The target was an ArnR1-like winged helix-turn-helix domain-containing protein from Candidatus Marsarchaeota group 2, with the sequence: MSVKKKRTKLDLYATILEVVRRFDGGARVTKISYGVGMPVDRLRVFLKELEQFGFLVRTTGESRETLYRVTSRGQRYLKTYWQLVGLLEPIDIHD

The starting binder was a 125-residue nanobody: QVQLVESGGGSVQAGGSLRLSCAASGNISDDEAIGWFRQGPGKEREGVASIRPYYNVAYYTDSVKGRFTISQDNAKNTIYLQMNSLKPEDTAMYFCAGWKYGVGSPRFPRNPDYWGRGTQVTVSS

The predicted pose of the binder on its target:
């Protein structure tokens, strides 16, 4: 049985950064919206926050489109996030 | 697709060591985890250790912490399980498995996406 968990803001940041990092050269907002399953208007709020934390940067693509890329600081967030969630799983009672 | 081939199983006395290898036939995707599961006689299959190679983040079940180490060699597309201080309770068929992960994914999924054939580890007292 799967248990659906209410997304925290930290989980949403990780979800967004995971989607963005998979686009070599950067991700357009519509690609991020599709990959995260979040409307663009709502997504832009989180993208702004992620930029303010220094986890994302914007660049301009060859067709003058805005692209988002995960920074080194954003990669460290993701690694830390995965380490943290591993500690939050129940401890196995096994000798 | 990616195929996994385990090797390194065998028989050893308690207190001994073994190193299992899991060779992947292709590149492991940036969103995949690889891990080791085991099934002892009359027991359900359980997770042992897993790694998210992209991040080099490893997880362990409590019963093997401090004794087992999962690691990777990207040049050989191979995941290793170093098993030290082996106990008779570690006797099991050991399977390498791979799965896609995302936010909310457990350390050890109940149904990984693909499996190797397994390698037997037997620890005698």
């Amino acid at each position: 049985m799967s248990v659906k968990k209410k997304r925290t803001k930290l989980d949403l940041y990780a979800t967004i950064l995971e989607v963005v990092r998979r686009f070599d050269g950067g991700a357009r907002v519509t690609k991020i919206s599709y990959g995260v399953g979040m409307p663009v208007d709502r997504l832009r709020v989180f993208l702004k926050e992620l930029e303010q934390f220094g986890f994302l940067v914007r660049t301009t693509g060859e067709s003058r489109e805005t692209l988002y890329r995960v920074t080194s600081r954003g990669q460290r967030y993701l690694k830390t996030y995965w380490q943290l969630v591993g500690l939050l799983e129940p401890i196995d009672i096994h000798d | 697709q990616v195929q996994l081939v385990e090797s390194g199983g065998g028989s050893v006395q308690a207190g001994g060591s073994l190193r299992l290898s899991c060779a992947a036939s292709g590149n492991i995707s940036d969103d995949e985890a690889i891990g080791w599961f085991r099934q002892g006689p009359g027991k359900e299959r359980e997770g042992v250790a897993s790694i998210r190679p992209y991040y080099n983040v490893a997880y362990y079940t409590d019963s093997v912490k401090g004794r087992f180490t999962i690691s990777q060699d990207n040049a050989k597309n191979t995941i290793y399980l170093q098993m030290n201080s082996l106990k008779p309770e570690d006797t099991a068929m050991y399977f390498c498995a791979g799965w896609k992960y995302g936010v909310g994914s457990p350390r050890f999924p109940r149904n990984p996406d693909y499996w190797g054939r397994g390698t037997q580890v037997t620890v005698s007292s």

The site comprised two helical stretches of the target, Asp11 to Arg22 and Gln75 to Gly86, and the loop residues Glu89 and Ile91. Numbering is sequential along each chain and follows no antibody scheme. All structures and binding outcomes were computed, not measured. Each mutant was made from, and compared with, the best design so far, termed the baseline.

The first mutant combined Y55A and Y59K in CDR2. Tyr55 had hydrogen-bonded to the target's Glu18 and Arg21 and lain against Leu78, Lys79 and Trp82, while Tyr59 had bonded to the Trp82 backbone and touched Gly86. This mutant was predicted to bind far less tightly than the baseline. No reliable placement emerged, perhaps because alanine could not span the two helices, although Lys59 may have contributed.

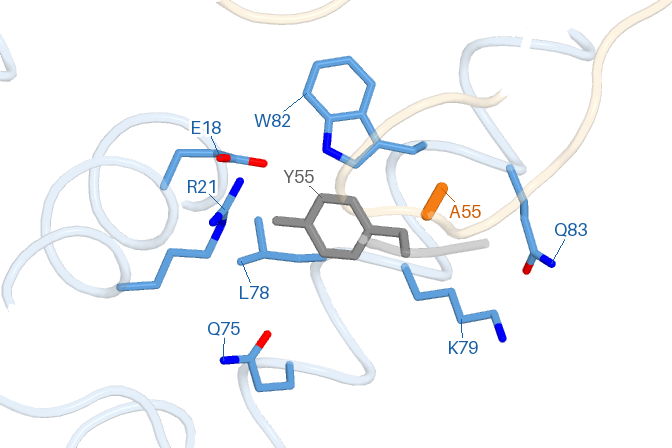
Y55A laid onto the baseline pose near target Glu18, Arg21 and Trp82, with the old side chain gray, the new one orange and target residues blue. Throughout, dashed lines are the polar contacts of just the one model drawn; the text counts only contacts that most of the models share.

Y101F and R107L altered CDR3, where Tyr101 had rested on target Trp82 and Arg107 had held target Glu89 by a salt bridge and a backbone hydrogen bond. According to the structural model, the pair increased binding, and it became the baseline. Phe101 stayed on Trp82, and Leu107 lay against Glu89 without the polar bonds. Less polar side chains may have been cheaper to withdraw from water, but neither change could be credited alone.

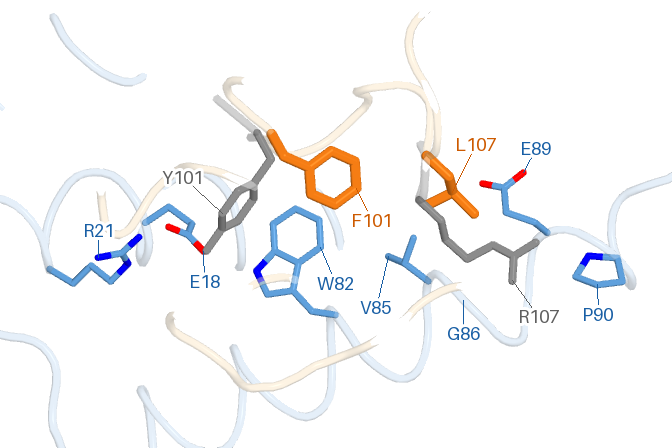
Y101F and R107L with target Trp82, Val85 and Glu89.

Y59F removed the hydroxyl that had bonded to the backbone of target Trp82, and G102K replaced a glycine that only grazed that residue. The computed effect on binding was essentially null, and the baseline was retained. Phe59 met the target's Trp82, Val85 and Gly86, and binder Leu107 also reached Val85, so added nonpolar contact may have offset the lost bond. Lys102 remained peripheral.

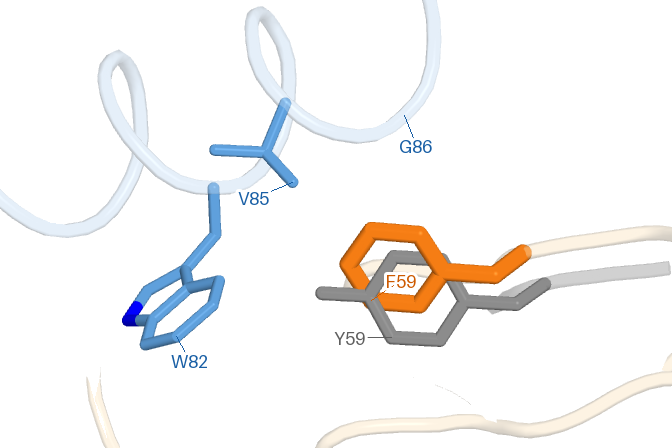
Y59F with target Trp82, Val85 and Gly86.

Y55H replaced the tyrosine spanning both helices, and V57I enlarged a valine lying on the target's Lys79 and Gln83. The modelled interface was plausibly much less stable. His55 retained contact with target Glu18, Leu78 and Trp82 but lost Arg21 and Lys79, whereas Ile57 added Trp82. The shorter reach of histidine was a likely cause, though it was not isolated.

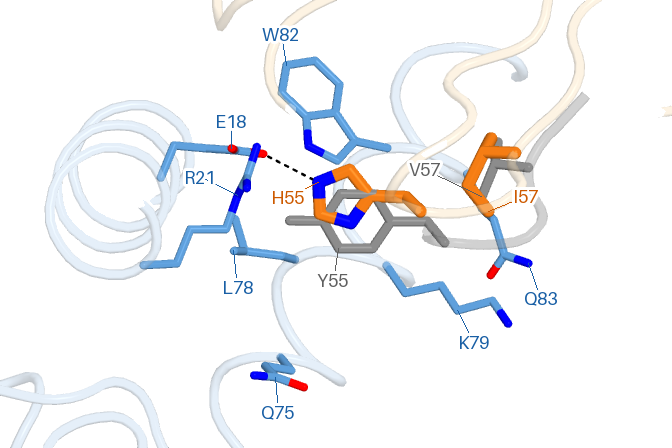
Y55H and V57I with target Glu18, Arg21, Lys79 and Trp82.

D30Q and D31Q neutralized the CDR1 aspartates, which had formed salt bridges with target Arg22 and, for Asp30, also Arg21. The mutant was expected to bind far more weakly. Neither glutamine kept a lasting contact, and the nanobody shifted, drawing its Phe101 off target Trp82 while gaining contacts at target Ile91 and Ile93. This suggested that the hold of CDR1 on the arginines helped to orient the binder.

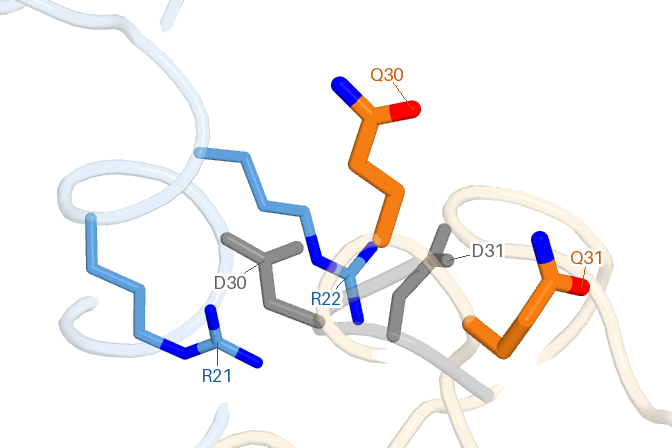
D30Q and D31Q with target Arg21 and Arg22.

Y54D replaced a ring that had leaned on target Arg21, and F101Y restored the hydroxyl beside target Trp82. In the model, binding decreased sharply. Asp54 formed a salt bridge with Arg21, and Tyr101 still touched Trp82. Since the starting design had accommodated Tyr101, suspicion fell mainly on Asp54, whose charge pair may not have repaid the lost aromatic packing.

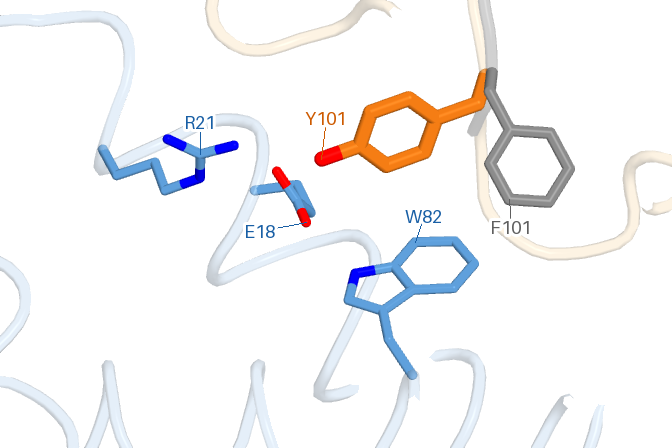
F101Y with target Glu18, Arg21 and Trp82.

D31Q was next paired with G102I, changing the aspartate that bridged to target Arg22 and the glycine at the edge of target Trp82. The predicted effect was strongly unfavorable. The complex could not be modelled with confidence, so no contacts were available to explain the loss or assign it to either change.

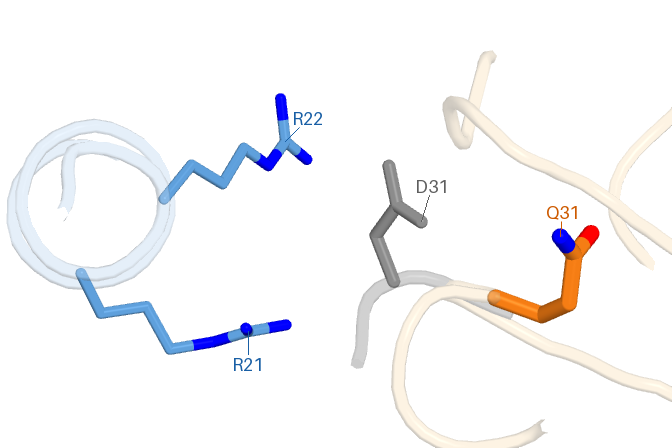
D31Q with target Arg21 and Arg22.

V57F placed a ring where valine had met target Lys79 and Gln83, while V103T made polar a side chain seated among target Asp11, Ala14, Tyr81 and Trp82. The resulting interface was predicted to be far less stable, and no dependable pose was found. Crowding at position 57 and burial of a hydroxyl at 103 were both possible causes.

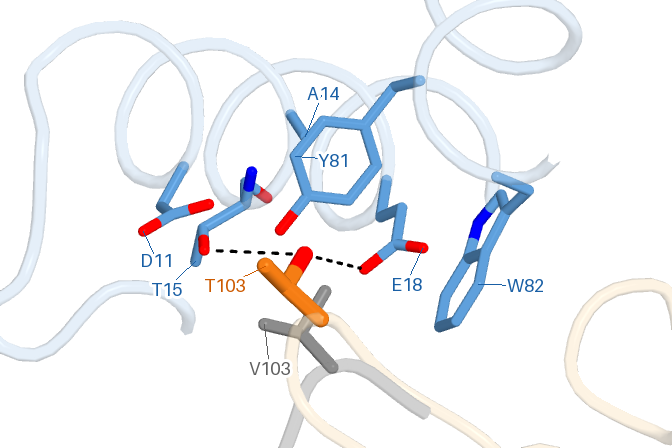
V103T with target Asp11, Ala14, Tyr81 and Trp82.

V103A shortened the valine in that same pocket, and L107M replaced the leucine on target Glu89. The mutant was predicted to bind much less tightly. The pose shifted, with Ala103 touching the target's Ala14, Thr15 and Tyr81 but no longer Asp11 or Trp82. Because Met107 preserved the Glu89 contact, an underfilled pocket seemed the likelier explanation.

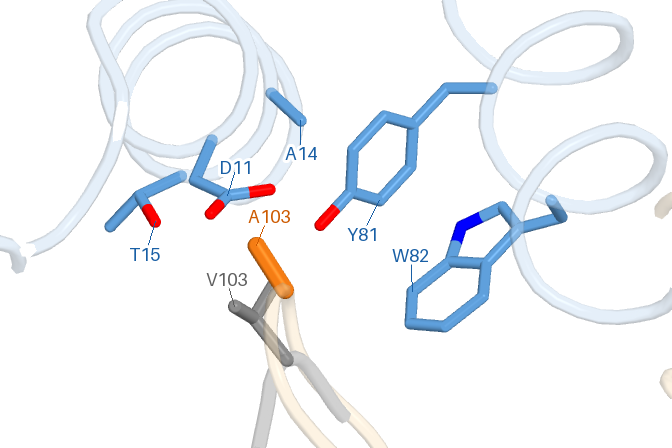
V103A with target Ala14, Thr15, Tyr81 and Trp82.

D30S and R52L removed opposite charges. Asp30 had paired with target Arg21 and Arg22, while Arg52 had bridged to target Glu18 but sat close to the positive Arg21. According to the structural model, binding increased, and both changes entered the baseline. Ser30 hydrogen-bonded to Arg21 through its side chain and backbone, Leu52 settled on target Trp82, and binder Tyr55 gained a backbone bond to target Lys79. Relieved repulsion and new nonpolar packing may together have outweighed the lost salt bridges, which included that of binder Asp31 to Arg22.

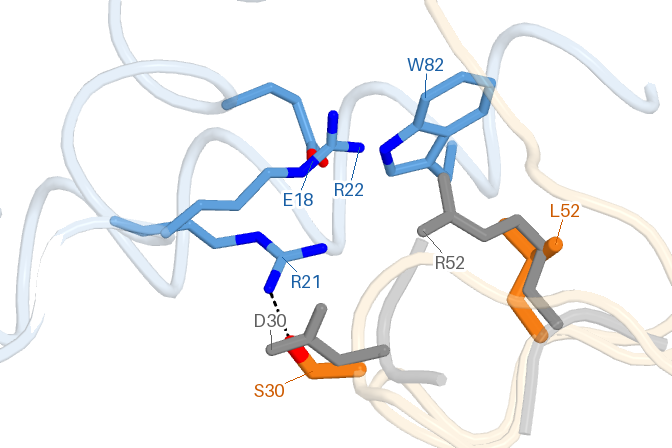
D30S and R52L with target Glu18, Arg21, Arg22 and Trp82.

S30D and L107R restored starting residues where serine had bonded to target Arg21 and leucine now covered target Glu89 and Ile91. The computed effect on binding was unfavorable. Salt bridges to Arg21 and Glu89 returned, but position 107 lost Ile91 and binder Tyr55 lost its backbone bond. These charge pairs appeared to be worth less than the neutral contacts they displaced.

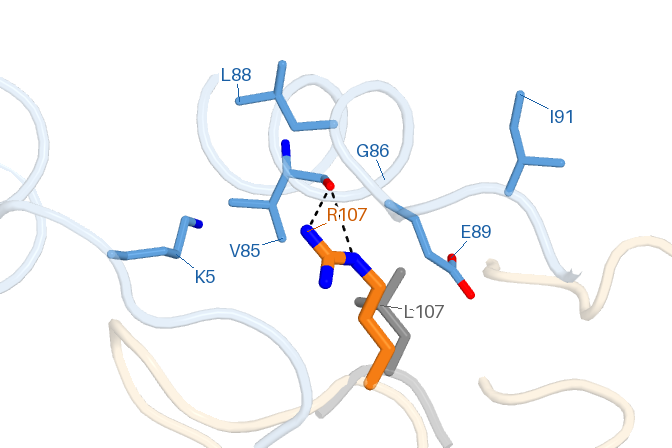
L107R with target Val85, Glu89 and Ile91.

Y55M exchanged the tyrosine bonded to target Glu18, Arg21 and Lys79 for a flexible chain, and G102T altered the glycine near target Trp82. The modelled interface was plausibly far less stable. The nanobody adopted a different pose, with Met55 among the target's Ala14, Thr15, Glu18, Tyr81 and Trp82, and Thr102 without a persistent partner. As with alanine and histidine, the inference was that position 55 needed both the ring and the hydroxyl of tyrosine.

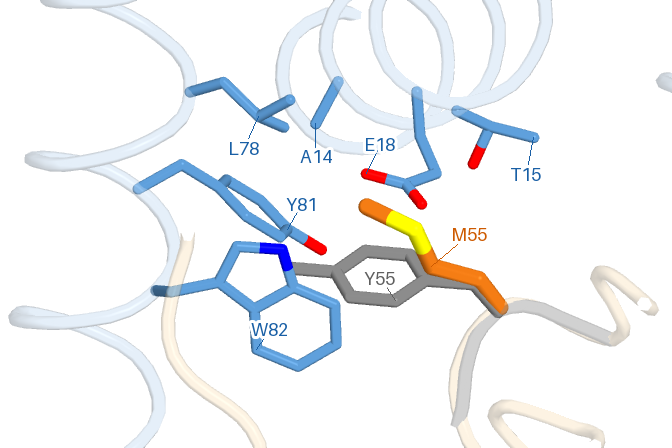
Y55M, with the old binder laid onto the new pose, near target Ala14, Glu18, Tyr81 and Trp82.

S30Y enlarged the serine bonded to target Arg21, and F108L replaced a ring that only brushed target Ile91. This mutant was expected to bind far less tightly. Tyr30 lay against Arg21 and Arg22 without the serine's hydrogen bonds, and Leu108 made no lasting contact. Binder Asp31 lost Arg22, and binder Tyr54 switched its hydrogen bond from target Gln75 to Arg21. Bulk at position 30 may have disturbed its neighbors, although Phe108 might also have supported CDR3.

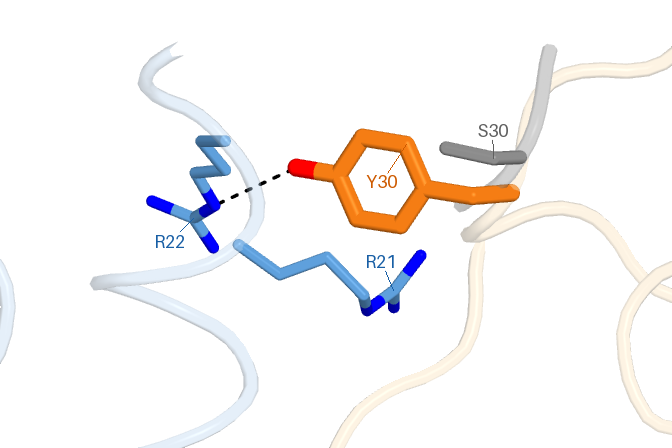
S30Y with target Arg21 and Arg22.

V103E and L107Q put polar groups in place of the valine beside target Ala14, Tyr81 and Trp82 and the leucine on target Glu89 and Ile91. The model indicated a large decrease in binding. Glu103 did not engage the pocket, and Gln107 only skimmed target Val85 and Gly86. A carboxylate was probably ill suited to a largely nonpolar recess bordered by the target's Asp11.

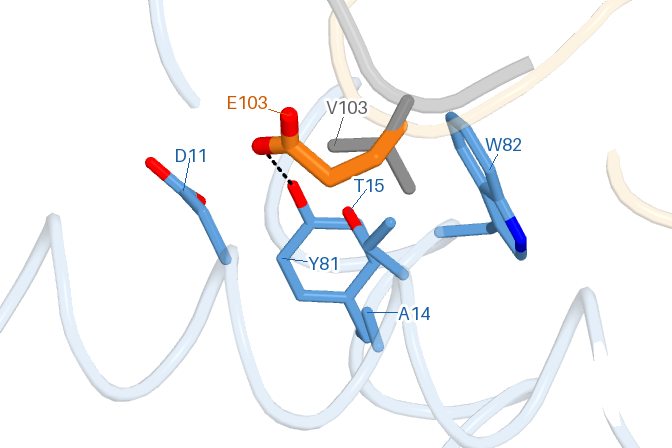
V103E with target Asp11, Ala14, Tyr81 and Trp82.

D31N neutralized the aspartate resting on target Arg22, and G102T again replaced the glycine bordering target Trp82. The predicted effect was about neutral, so neither change was carried forward. Asn31 kept the Arg22 contact and Thr102 stayed marginal. Size thus seemed to matter more than charge at position 31, and the tolerance of Thr102 pointed to Y55M as the cause of the earlier loss.

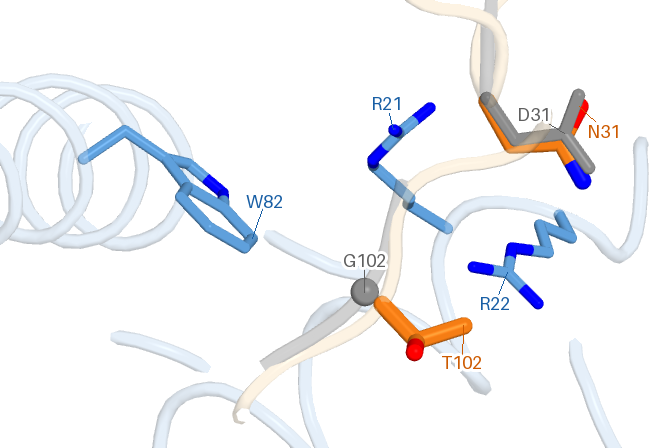
D31N and G102T with target Arg21, Arg22 and Trp82.

D31G removed the side chain on target Arg22, and F101M replaced the ring on target Trp82. The modelled interface was plausibly less stable. Gly31 hardly reached the arginines, Met101 still met Trp82, and binder Tyr55 lost its backbone bond to target Lys79. Poorer packing at either changed position could have accounted for the decline.

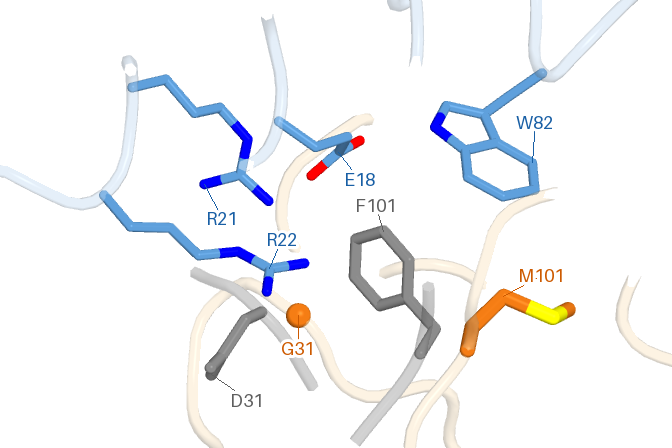
D31G and F101M with target Arg21, Arg22 and Trp82.

D31E lengthened the acid beside target Arg22, and L52P replaced the leucine on target Trp82. The mutant was predicted to bind far more weakly, and its placement was too uncertain to define contacts. Proline may have distorted the CDR2 backbone, while glutamate, like glutamine before it, may have been too long for position 31.

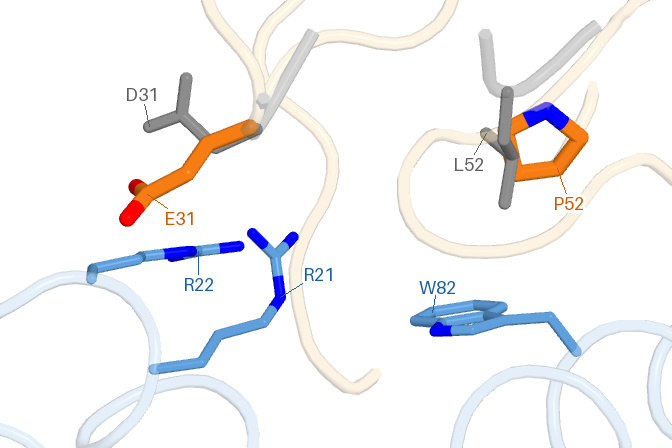
D31E and L52P laid onto the baseline pose near target Arg21, Arg22 and Trp82.

The best design overall carried D30S, R52L, Y101F and R107L. It was predicted to bind far better than the starting nanobody, through a confidently modelled interface, and had the sequence: QVQLVESGGGSVQAGGSLRLSCAASGNISSDEAIGWFRQGPGKEREGVASILPYYNVAYYTDSVKGRFTISQDNAKNTIYLQMNSLKPEDTAMYFCAGWKFGVGSPLFPRNPDYWGRGTQVTVSS

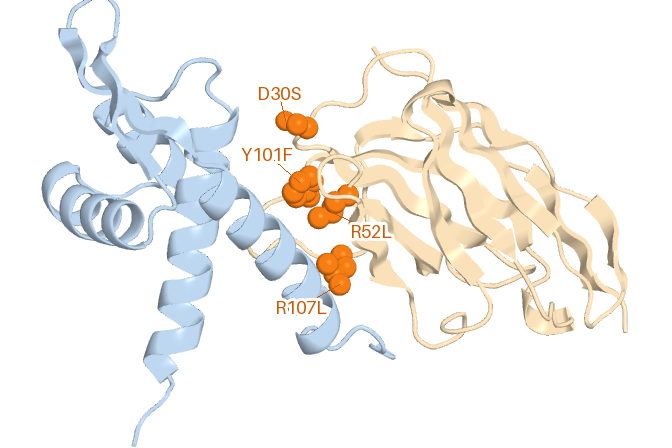
The final complex, with the target pale blue, the binder pale orange and the side chains introduced by D30S, R52L, Y101F and R107L as orange spheres.

Taken together, the predictions favored a binder that surrounded target Trp82 with nonpolar and aromatic side chains, here Leu52, Tyr55, Val57, Phe101 and Val103. Because changes came in pairs, individual preferences remained inferences. The best supported were tyrosine at 55, joining packing on one helix to hydrogen bonds with target Glu18 and Arg21 on the other, and valine at 103, filling the pocket beside target Ala14 and Tyr81. Around this core, the models favored short polar residues at 30 and 31 facing the target's arginines, tyrosine at 54, tyrosine or phenylalanine at 59, and leucine at 107 against the target loop, while position 102 tolerated lysine or threonine. They argued against replacing Tyr55, making residue 103 smaller or polar, lengthening the CDR1 side chains, placing proline at 52, and trading established packing for a salt bridge.